# Editing a nanobody against a PRC-barrel domain-containing protein

The target, a PRC-barrel domain-containing protein: MKKLSELNGMQIYSDRARYVGAVEDTLLDDKEGTVVGLMFGRRGGKYLSVPYNSIMAIGDIVLVYSKRTEAGTSV

The starting nanobody: QVQLQESGGGLVQAGGSLRLSCAASGNTSNIAYRGWYRQAPGKERELVAGIFSDGLTVYADSVKGRFTISRDNAKNTVYLQMNSLKPEDTAVYYCAVILAGSSSPSHDGAYWGQGTQVTVSS

Predicted starting complex, target first:
């Protein structure tokens, strides 16, 4: 179990061991109370994020499936 | 810096076993993740198995139940036990290491070994 604040600054790597970014924030569905993604940046008012379902594991780094890594959009 | 040396590859009959080793040297005090990857001719490099600093393991679906990743932290070595080998396991196997707490690396985000060939004949 991790506090959301513990995720901030964690490095995200793909399953090809490529650096994706560092967690800046978590994205929550405020209706469902569920984490939907990890944000690692912004571009043009849109979040760059990995979907939570793309996460293989969270240890000292976040490991994600490369086919599910995508920039998210939200305003 | 981290240097990685794989060993244990070779030619083996289908159904056989091999154990790969990856010894790490250099600045190894903050390793977050160690992984085994493989690349067959004409295919992209793919994850085989990984182990985190807390002992959590991950496996590709194609190797679950046949391959086991383990480590010896005193020797800075990670192992891949490969059982029930199949011809489709034929590939160059690479060890990779990701360090904790550092800025993003300048290349693929990890330190890589030079690879060891595994060939499984039918």
């Amino acid at each position: 179990m991790k506090k959301l604040s513990e995720l901030n600054g964690m490095q995200i790597y793909s399953d090809r061991a490529r650096y994706v970014g560092a967690v800046e924030d978590t994205l929550l569905d405020d209706k469902e109370g569920t984490v939907v993604g990890l944000m690692f940046g912004r571009r043009g008012g849109k979040y760059l994020s990995v979907p939570y379902n793309s996460i293989m594991a969270i240890g000292d780094i976040v490991l994600v499936y490369s086919k599910r890594t995508e920039a998210g959009t939200s305003v | 810096q981290v240097q990685l040396q794989e060993s244990g590859g070779g030619l083996v009959q289908a159904g056989g076993s091999l154990r790969l080793s990856c010894a790490a040297s250099g600045n190894t005090s903050n390793i977050a993740y160690r992984g085994w990857y493989r690349q067959a001719p004409g295919k992209e490099r793919e994850l085989v198995a990984g182990i985190f600093s807390d002992g959590l393991t991950v496996y590709a679906d194609s190797v679950k139940g046949r391959f086991t990743i383990s480590r010896d932290n005193a020797k800075n070595t990670v192992y891949l036990q490969m059982n029930s080998l199949k011809p489709e396991d034929t590939a160059v196997y690479y060890c990779a290491v990701i360090l904790a707490g550092s800025s993003s690396p300048s290349h693929d985000g990890a330190y890589w070994g030079q690879g060891t060939q595994v060939t499984v004949s039918s």

The target's site has two segments. Along Gln11 to Tyr19, it meets the binder's CDR3 loop and framework, with target Arg16 forming a salt bridge to binder Glu44. Along Met56 to Leu63, it offers CDR1 and CDR2 a largely nonpolar surface, interrupted by a loop at Gly59 and Asp60. Residues are numbered sequentially along each chain, not by an antibody scheme.

Every structure and binding outcome here is computed, not measured. Each mutant is made from the reference, the best binder so far, and compared with it.

Mutant 1. With leucine in place of Ala100, arginine in place of Gly101 and glycine in place of His107, the binder outperforms the starting design in silico and becomes the reference. Ala100 and Gly101 only graze target Gln11, whereas Leu100 rests against target Asp60 and Arg101 hydrogen-bonds to target Gln11 and Tyr13. Position 107 has no stable contact either way, and binder Arg45 loses a hydrogen bond to target Arg16. The longer side chains may help CDR3 span both segments, but no single edit can take the credit.

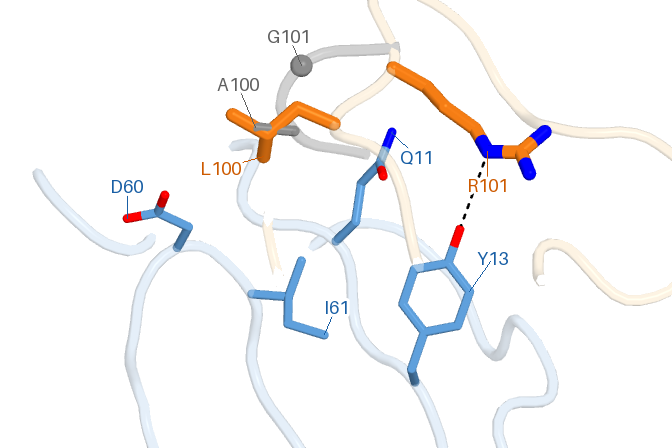
Leucine in place of Ala100 and arginine in place of Gly101, with old side chains gray, new ones orange, and target Gln11, Tyr13, Asp60 and Ile61 blue. Throughout, dashed lines are the polar contacts of just the one model drawn; a bond that most other predictions lack is treated as absent in the text.

Mutant 2. Lysine in place of Leu100 performs about as well as the reference, which stays. Lysine keeps the packing against target Asp60 and adds a salt bridge. Elsewhere, binder Gly109 gains a hydrogen bond to target Tyr13, but contacts with target Ala17 and Gln11 are lost. These changes may cancel, and a charge pair often barely repays the cost of shedding water.

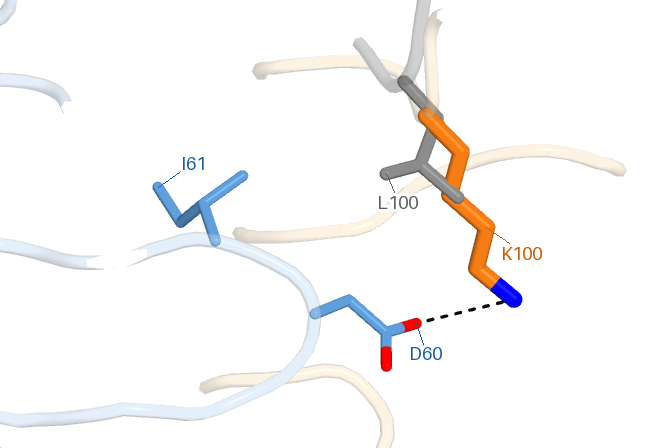
Lysine in place of Leu100, beside target Asp60 and Ile61.

Mutant 3. Isoleucine in place of Ser104 makes no appreciable difference and is not kept. Serine only brushes target Tyr19, while isoleucine packs against it. A nonpolar side chain suits an aromatic neighbor, but this contact appears to add little.

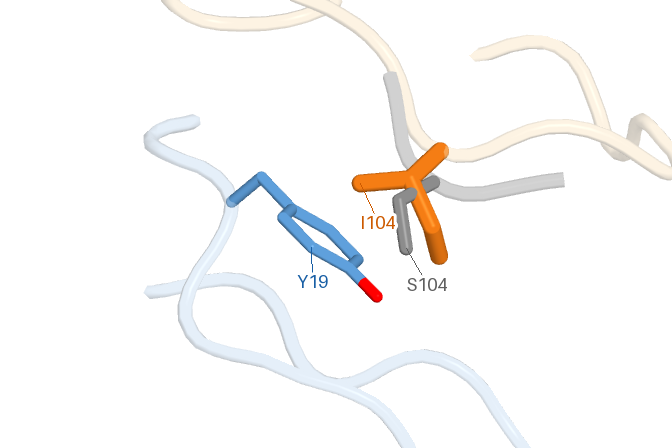
Isoleucine in place of Ser104, beside target Tyr19.

Mutant 4. Methionine in place of Pro105 comes out level with the reference and is set aside. Proline lies against target Tyr19, whereas methionine finds no lasting partner. Binder Arg101 now packs against target Gln11 and Tyr19, and binder Gly109 bonds to target Tyr13, so the loop may compensate by rearranging.

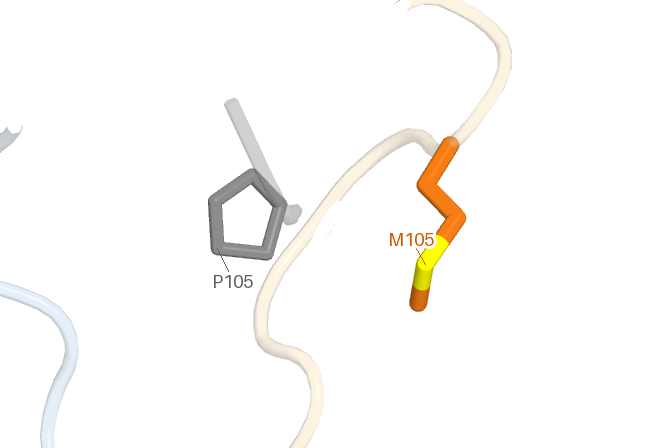
Methionine in place of Pro105, with the old binder laid onto the new pose.

Mutant 5. Leucine in place of Phe52 outperforms the reference in silico and is carried forward. The phenylalanine touches target Ala57, Gly59, Ile61 and Leu63. Leucine keeps only the contact with Ala57, where binder Leu56 now joins it. A smaller nonpolar side chain may let CDR2 settle more comfortably against this strand, even though it touches less of the target.

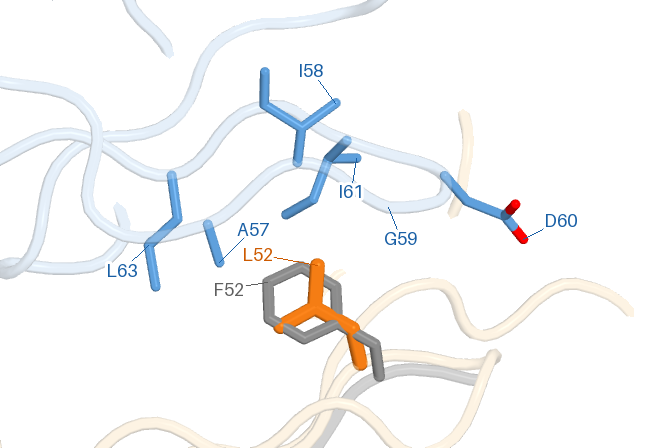
Leucine in place of Phe52, facing target Ala57 through Ile61 and Leu63.

Mutant 6. This mutant combines phenylalanine in place of Leu52, lysine in place of Ser102 and threonine in place of Gly109. It underperforms in silico and is dropped. Phe52 recovers its broad contacts, position 102 remains unengaged, and Thr109 hydrogen-bonds to target Gln11 and Tyr13, where glycine made little contact. The backbone hydrogen bond between binder Asp108 and target Tyr19 disappears. Given mutant 5, phenylalanine is a plausible cause, though the other edits may contribute.

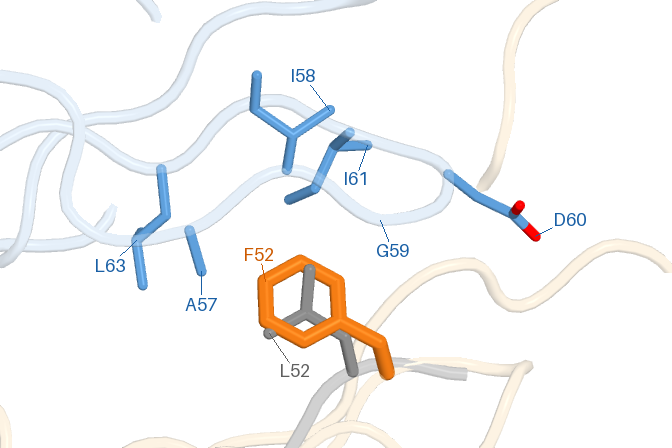
Phenylalanine in place of Leu52, facing target Ala57 through Ile61 and Leu63.

Mutant 7. Leucine in place of Ile98, serine in place of Leu99 and asparagine in place of Ser102 together underperform by a wide margin in silico, so the reference stands. Leu98 still meets target Tyr13 and Ala17, while Ser99 and Asn102 hardly reach the target. Binder Leu100 leaves target Asp60, and binder Asp108 loses its backbone bond to target Tyr19. Altered branching and bulk at the base of CDR3 might unsettle the loop, but the contacts do not explain so large a drop.

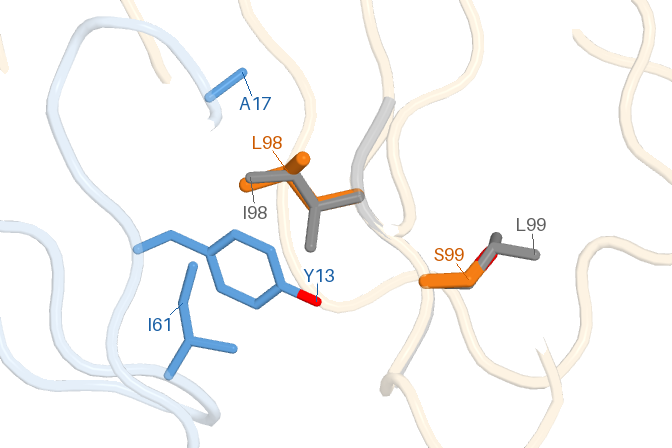
Leucine in place of Ile98 and serine in place of Leu99, near target Tyr13, Ala17 and Ile61.

Mutant 8. With lysine in place of Ala32, the binder underperforms in silico, and the edit is discarded. Alanine sits at the fringe of target Asp60 and Ile61. Lysine packs against Asp60 without forming a salt bridge, while binder Leu100 shifts from that residue to target Gln11. A long side chain in CDR1 may crowd CDR3, despite the promising opposite charge nearby.

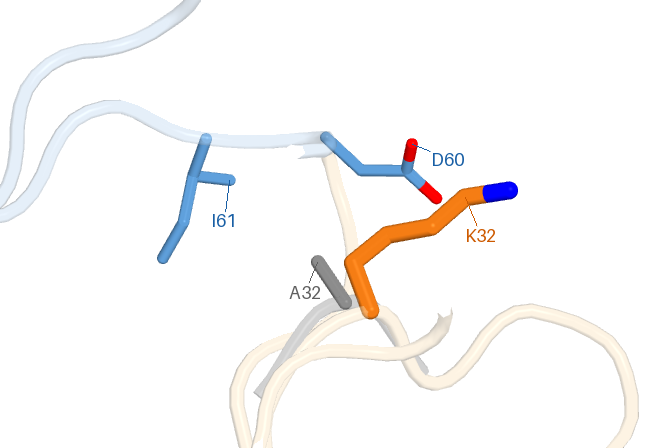
Lysine in place of Ala32, beside target Asp60 and Ile61.

Mutant 9. Valine in place of Arg101 roughly matches the reference and is not adopted. The backbone hydrogen bond from position 101 to target Gln11 is lost, but binder Leu100 supplies one instead. Arginine therefore seems dispensable. So does the backbone bond between binder Asp108 and target Tyr19, which vanishes here without a net penalty.

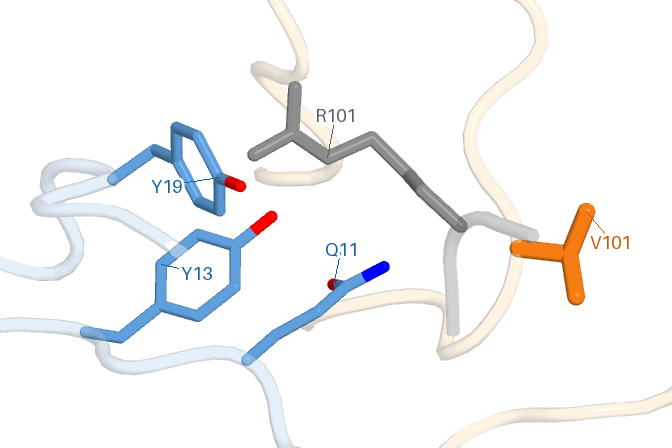
Valine in place of Arg101, near target Gln11, Tyr13 and Tyr19.

Mutant 10. Threonine in place of Asp54, asparagine in place of Leu99 and lysine in place of Arg101 leave performance essentially unchanged, and none is kept. Thr54 packs against target Gly59, which aspartate only skims, while Asn99 and Lys101 have no steady partners. Binder Leu100 loses its packing with target Asp60, and binder Asp108 its backbone bond to target Tyr19. Mutants 7 and 8 share both losses, so these alone are unlikely to explain their declines.

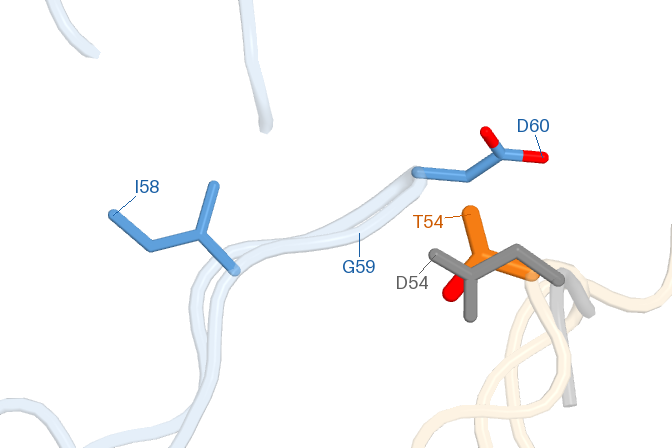
Threonine in place of Asp54, beside target Ile58, Gly59 and Asp60.

Mutant 11. Here the edits are leucine in place of Tyr33, phenylalanine in place of Leu52 and phenylalanine in place of Asp54. The mutant underperforms in silico, leaving the reference as it is. Leu33 preserves the packing against target Ile61 and Leu63, and Phe54 scarcely reaches target Asp60. Phe52 spreads over more of the target, while binder Leu56 loses its contact with target Ala57. This fits a preference for leucine at 52, although the edits cannot be separated.

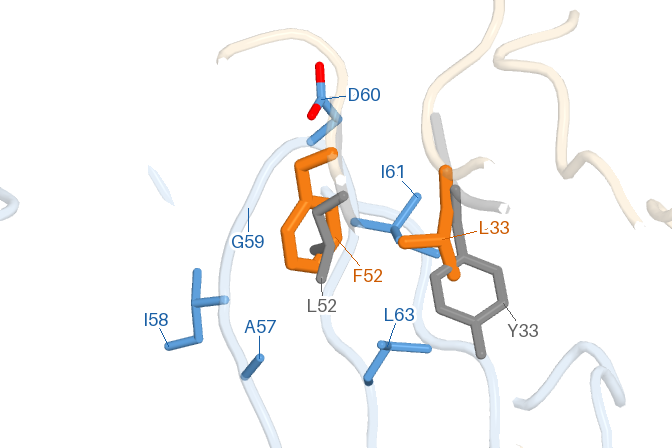
Leucine in place of Tyr33 and phenylalanine in place of Leu52, facing target Ala57 through Ile61 and Leu63.

Mutant 12. A binder with phenylalanine in place of Leu56, tyrosine in place of Ile98 and tyrosine in place of Asp108 underperforms in silico and is not retained. Phe56 keeps the contact with target Ala57, and Tyr98 reaches target Ile61 as well as Tyr13 and Ala17. Tyr108 trades a backbone bond to target Tyr19 for packing against it and target Gln11. Binder Tyr37 loses its packing with target Arg16, and binder Arg101 its bond to target Gln11, suggesting that the added rings disturb the wider fit.

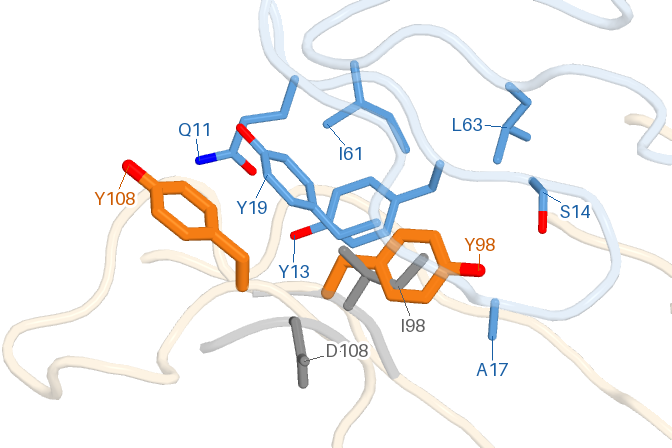
Tyrosine in place of both Ile98 and Asp108, among target Gln11, Tyr13, Ala17, Tyr19 and Ile61.

Mutant 13. With lysine in place of Ala32, histidine in place of Ser53 and tryptophan in place of Ile98, the mutant greatly underperforms in silico and is discarded. In the reference, Ser53 hydrogen-bonds to target Asp60, and Ile98 lies against target Tyr13 and Ala17. The mutant cannot be placed reliably on the target, so its contacts are unknown. Every edit adds bulk, making crowding a reasonable guess.

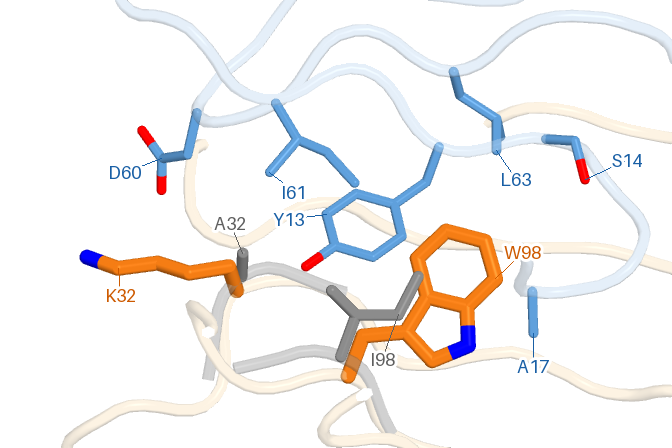
Lysine in place of Ala32 and tryptophan in place of Ile98, with target Tyr13, Ala17, Asp60 and Ile61.

Mutant 14. Serine in place of Ala110 is on a par with the reference, so alanine stays. Alanine barely meets target Ala17, whereas serine packs against it and hydrogen-bonds to its backbone. Binder Asp108 loses its backbone bond to target Tyr19. The hydroxyl finds a suitable partner, but brings no net benefit here.

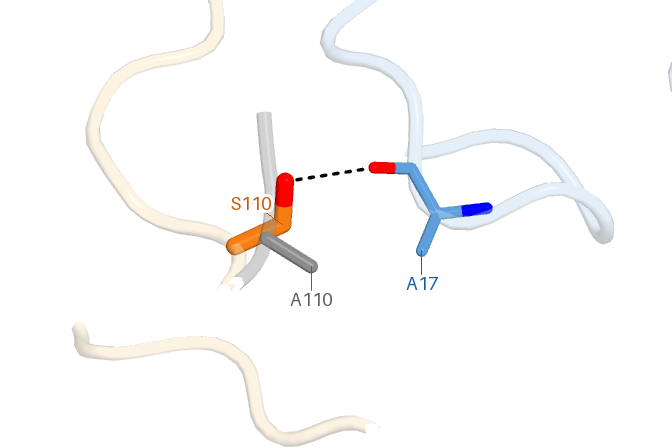
Serine in place of Ala110, beside target Ala17.

Mutant 15. Isoleucine in place of Leu56 changes little in silico and is not carried forward. Packing against target Ala57 gives way to glancing contact with target Ala57 and Ile58. Close packing from position 56 thus appears unnecessary.

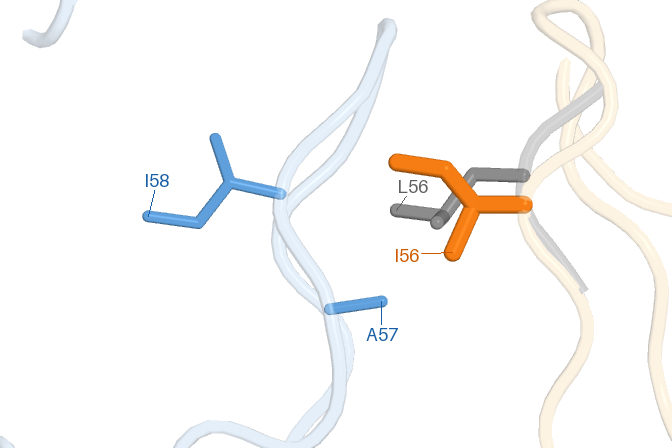
Isoleucine in place of Leu56, beside target Ala57 and Ile58.

Mutant 16. Asparagine in place of Asp54 outperforms in silico, giving a new reference. Aspartate only grazes target Ile58 and Gly59, but asparagine hydrogen-bonds to the backbone of Ile58. Its amide can donate a hydrogen bond, which a charged carboxylate cannot. Removing a negative charge near target Asp60 may also help, though mutants 10 and 11 do that, alongside other edits, without a gain.

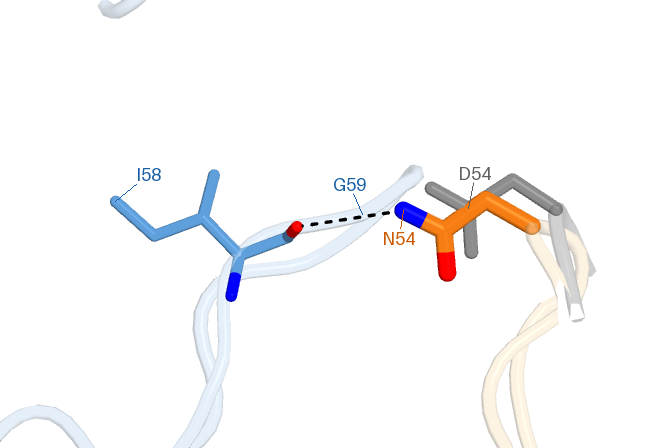
Asparagine in place of Asp54, beside target Ile58 and Gly59.

Mutant 17. Serine in place of Leu56, glycine in place of Ser104 and serine in place of Ala110 jointly outperform the reference in silico, and all are kept. Position 56 is marginal before and after, Gly104 gives up a faint contact with target Tyr19, and Ser110 again packs against and bonds to target Ala17. Binder Pro105 leaves target Tyr19, while binder Asp108 gains a bond to that residue's backbone and packs against target Tyr13. Glycine's flexibility might permit this shift, but the gain belongs to the combination, as Ser110 alone is neutral in mutant 14.

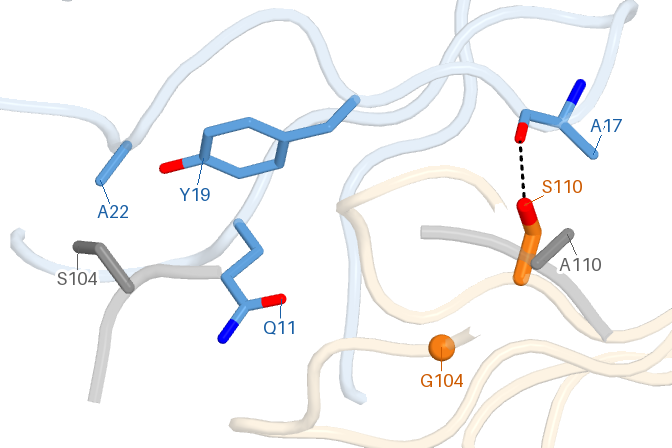
Glycine in place of Ser104 and serine in place of Ala110, near target Gln11, Ala17, Tyr19 and Ala22.

The best design overall is mutant 17, which also carries the edits of mutants 1, 5 and 16. It far outperforms the starting nanobody in silico, and its interface is predicted with moderate confidence.

Its sequence: QVQLQESGGGLVQAGGSLRLSCAASGNTSNIAYRGWYRQAPGKERELVAGILSNGSTVYADSVKGRFTISRDNAKNTVYLQMNSLKPEDTAVYYCAVILLRSSGPSGDGSYWGQGTQVTVSS

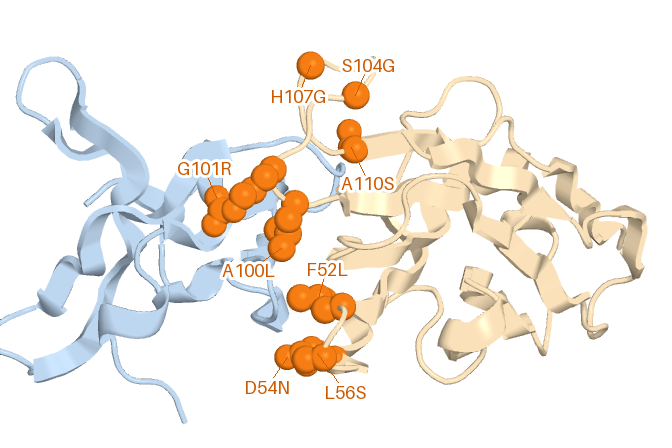
The whole final complex, with the target pale blue, the binder pale orange and side chains that differ from the start as orange spheres.

Against the target's Met56 to Leu63 segment, the predictions favor moderate nonpolar packing edged with hydrogen bonds. The clearest preferences, each isolated by a single edit, are leucine over phenylalanine at binder position 52 and asparagine over aspartate at 54, which reaches the backbone of target Ile58. Around them, binder Tyr33, Leu47 and Val58 cover target Met56, Ile61 and Leu63. Target Asp60 takes a hydrogen bond from binder Ser53 and packing from position 100, where leucine and lysine serve about equally.

Against the Gln11 to Tyr19 segment, the favored design sets binder Ile98 on target Tyr13 and Ala17, while the compact binder residues Asp108, Gly109 and Ser110 hydrogen-bond to target Tyr19, Tyr13 and Ala17, respectively. In the binder's framework, Tyr37 and Glu44 hold target Arg16, and Trp112 covers target Ala17, although no edit tests these roles. Binder positions 56, 101, 104 and 105 tolerate the single substitutions tried.

The predictions argue against lysine at binder position 32 and phenylalanine at 52. They also counsel keeping Ile98, since every mutant that changes it underperforms, though always with other edits present. Extra bulk or an extra contact is not by itself a reason to expect tighter binding.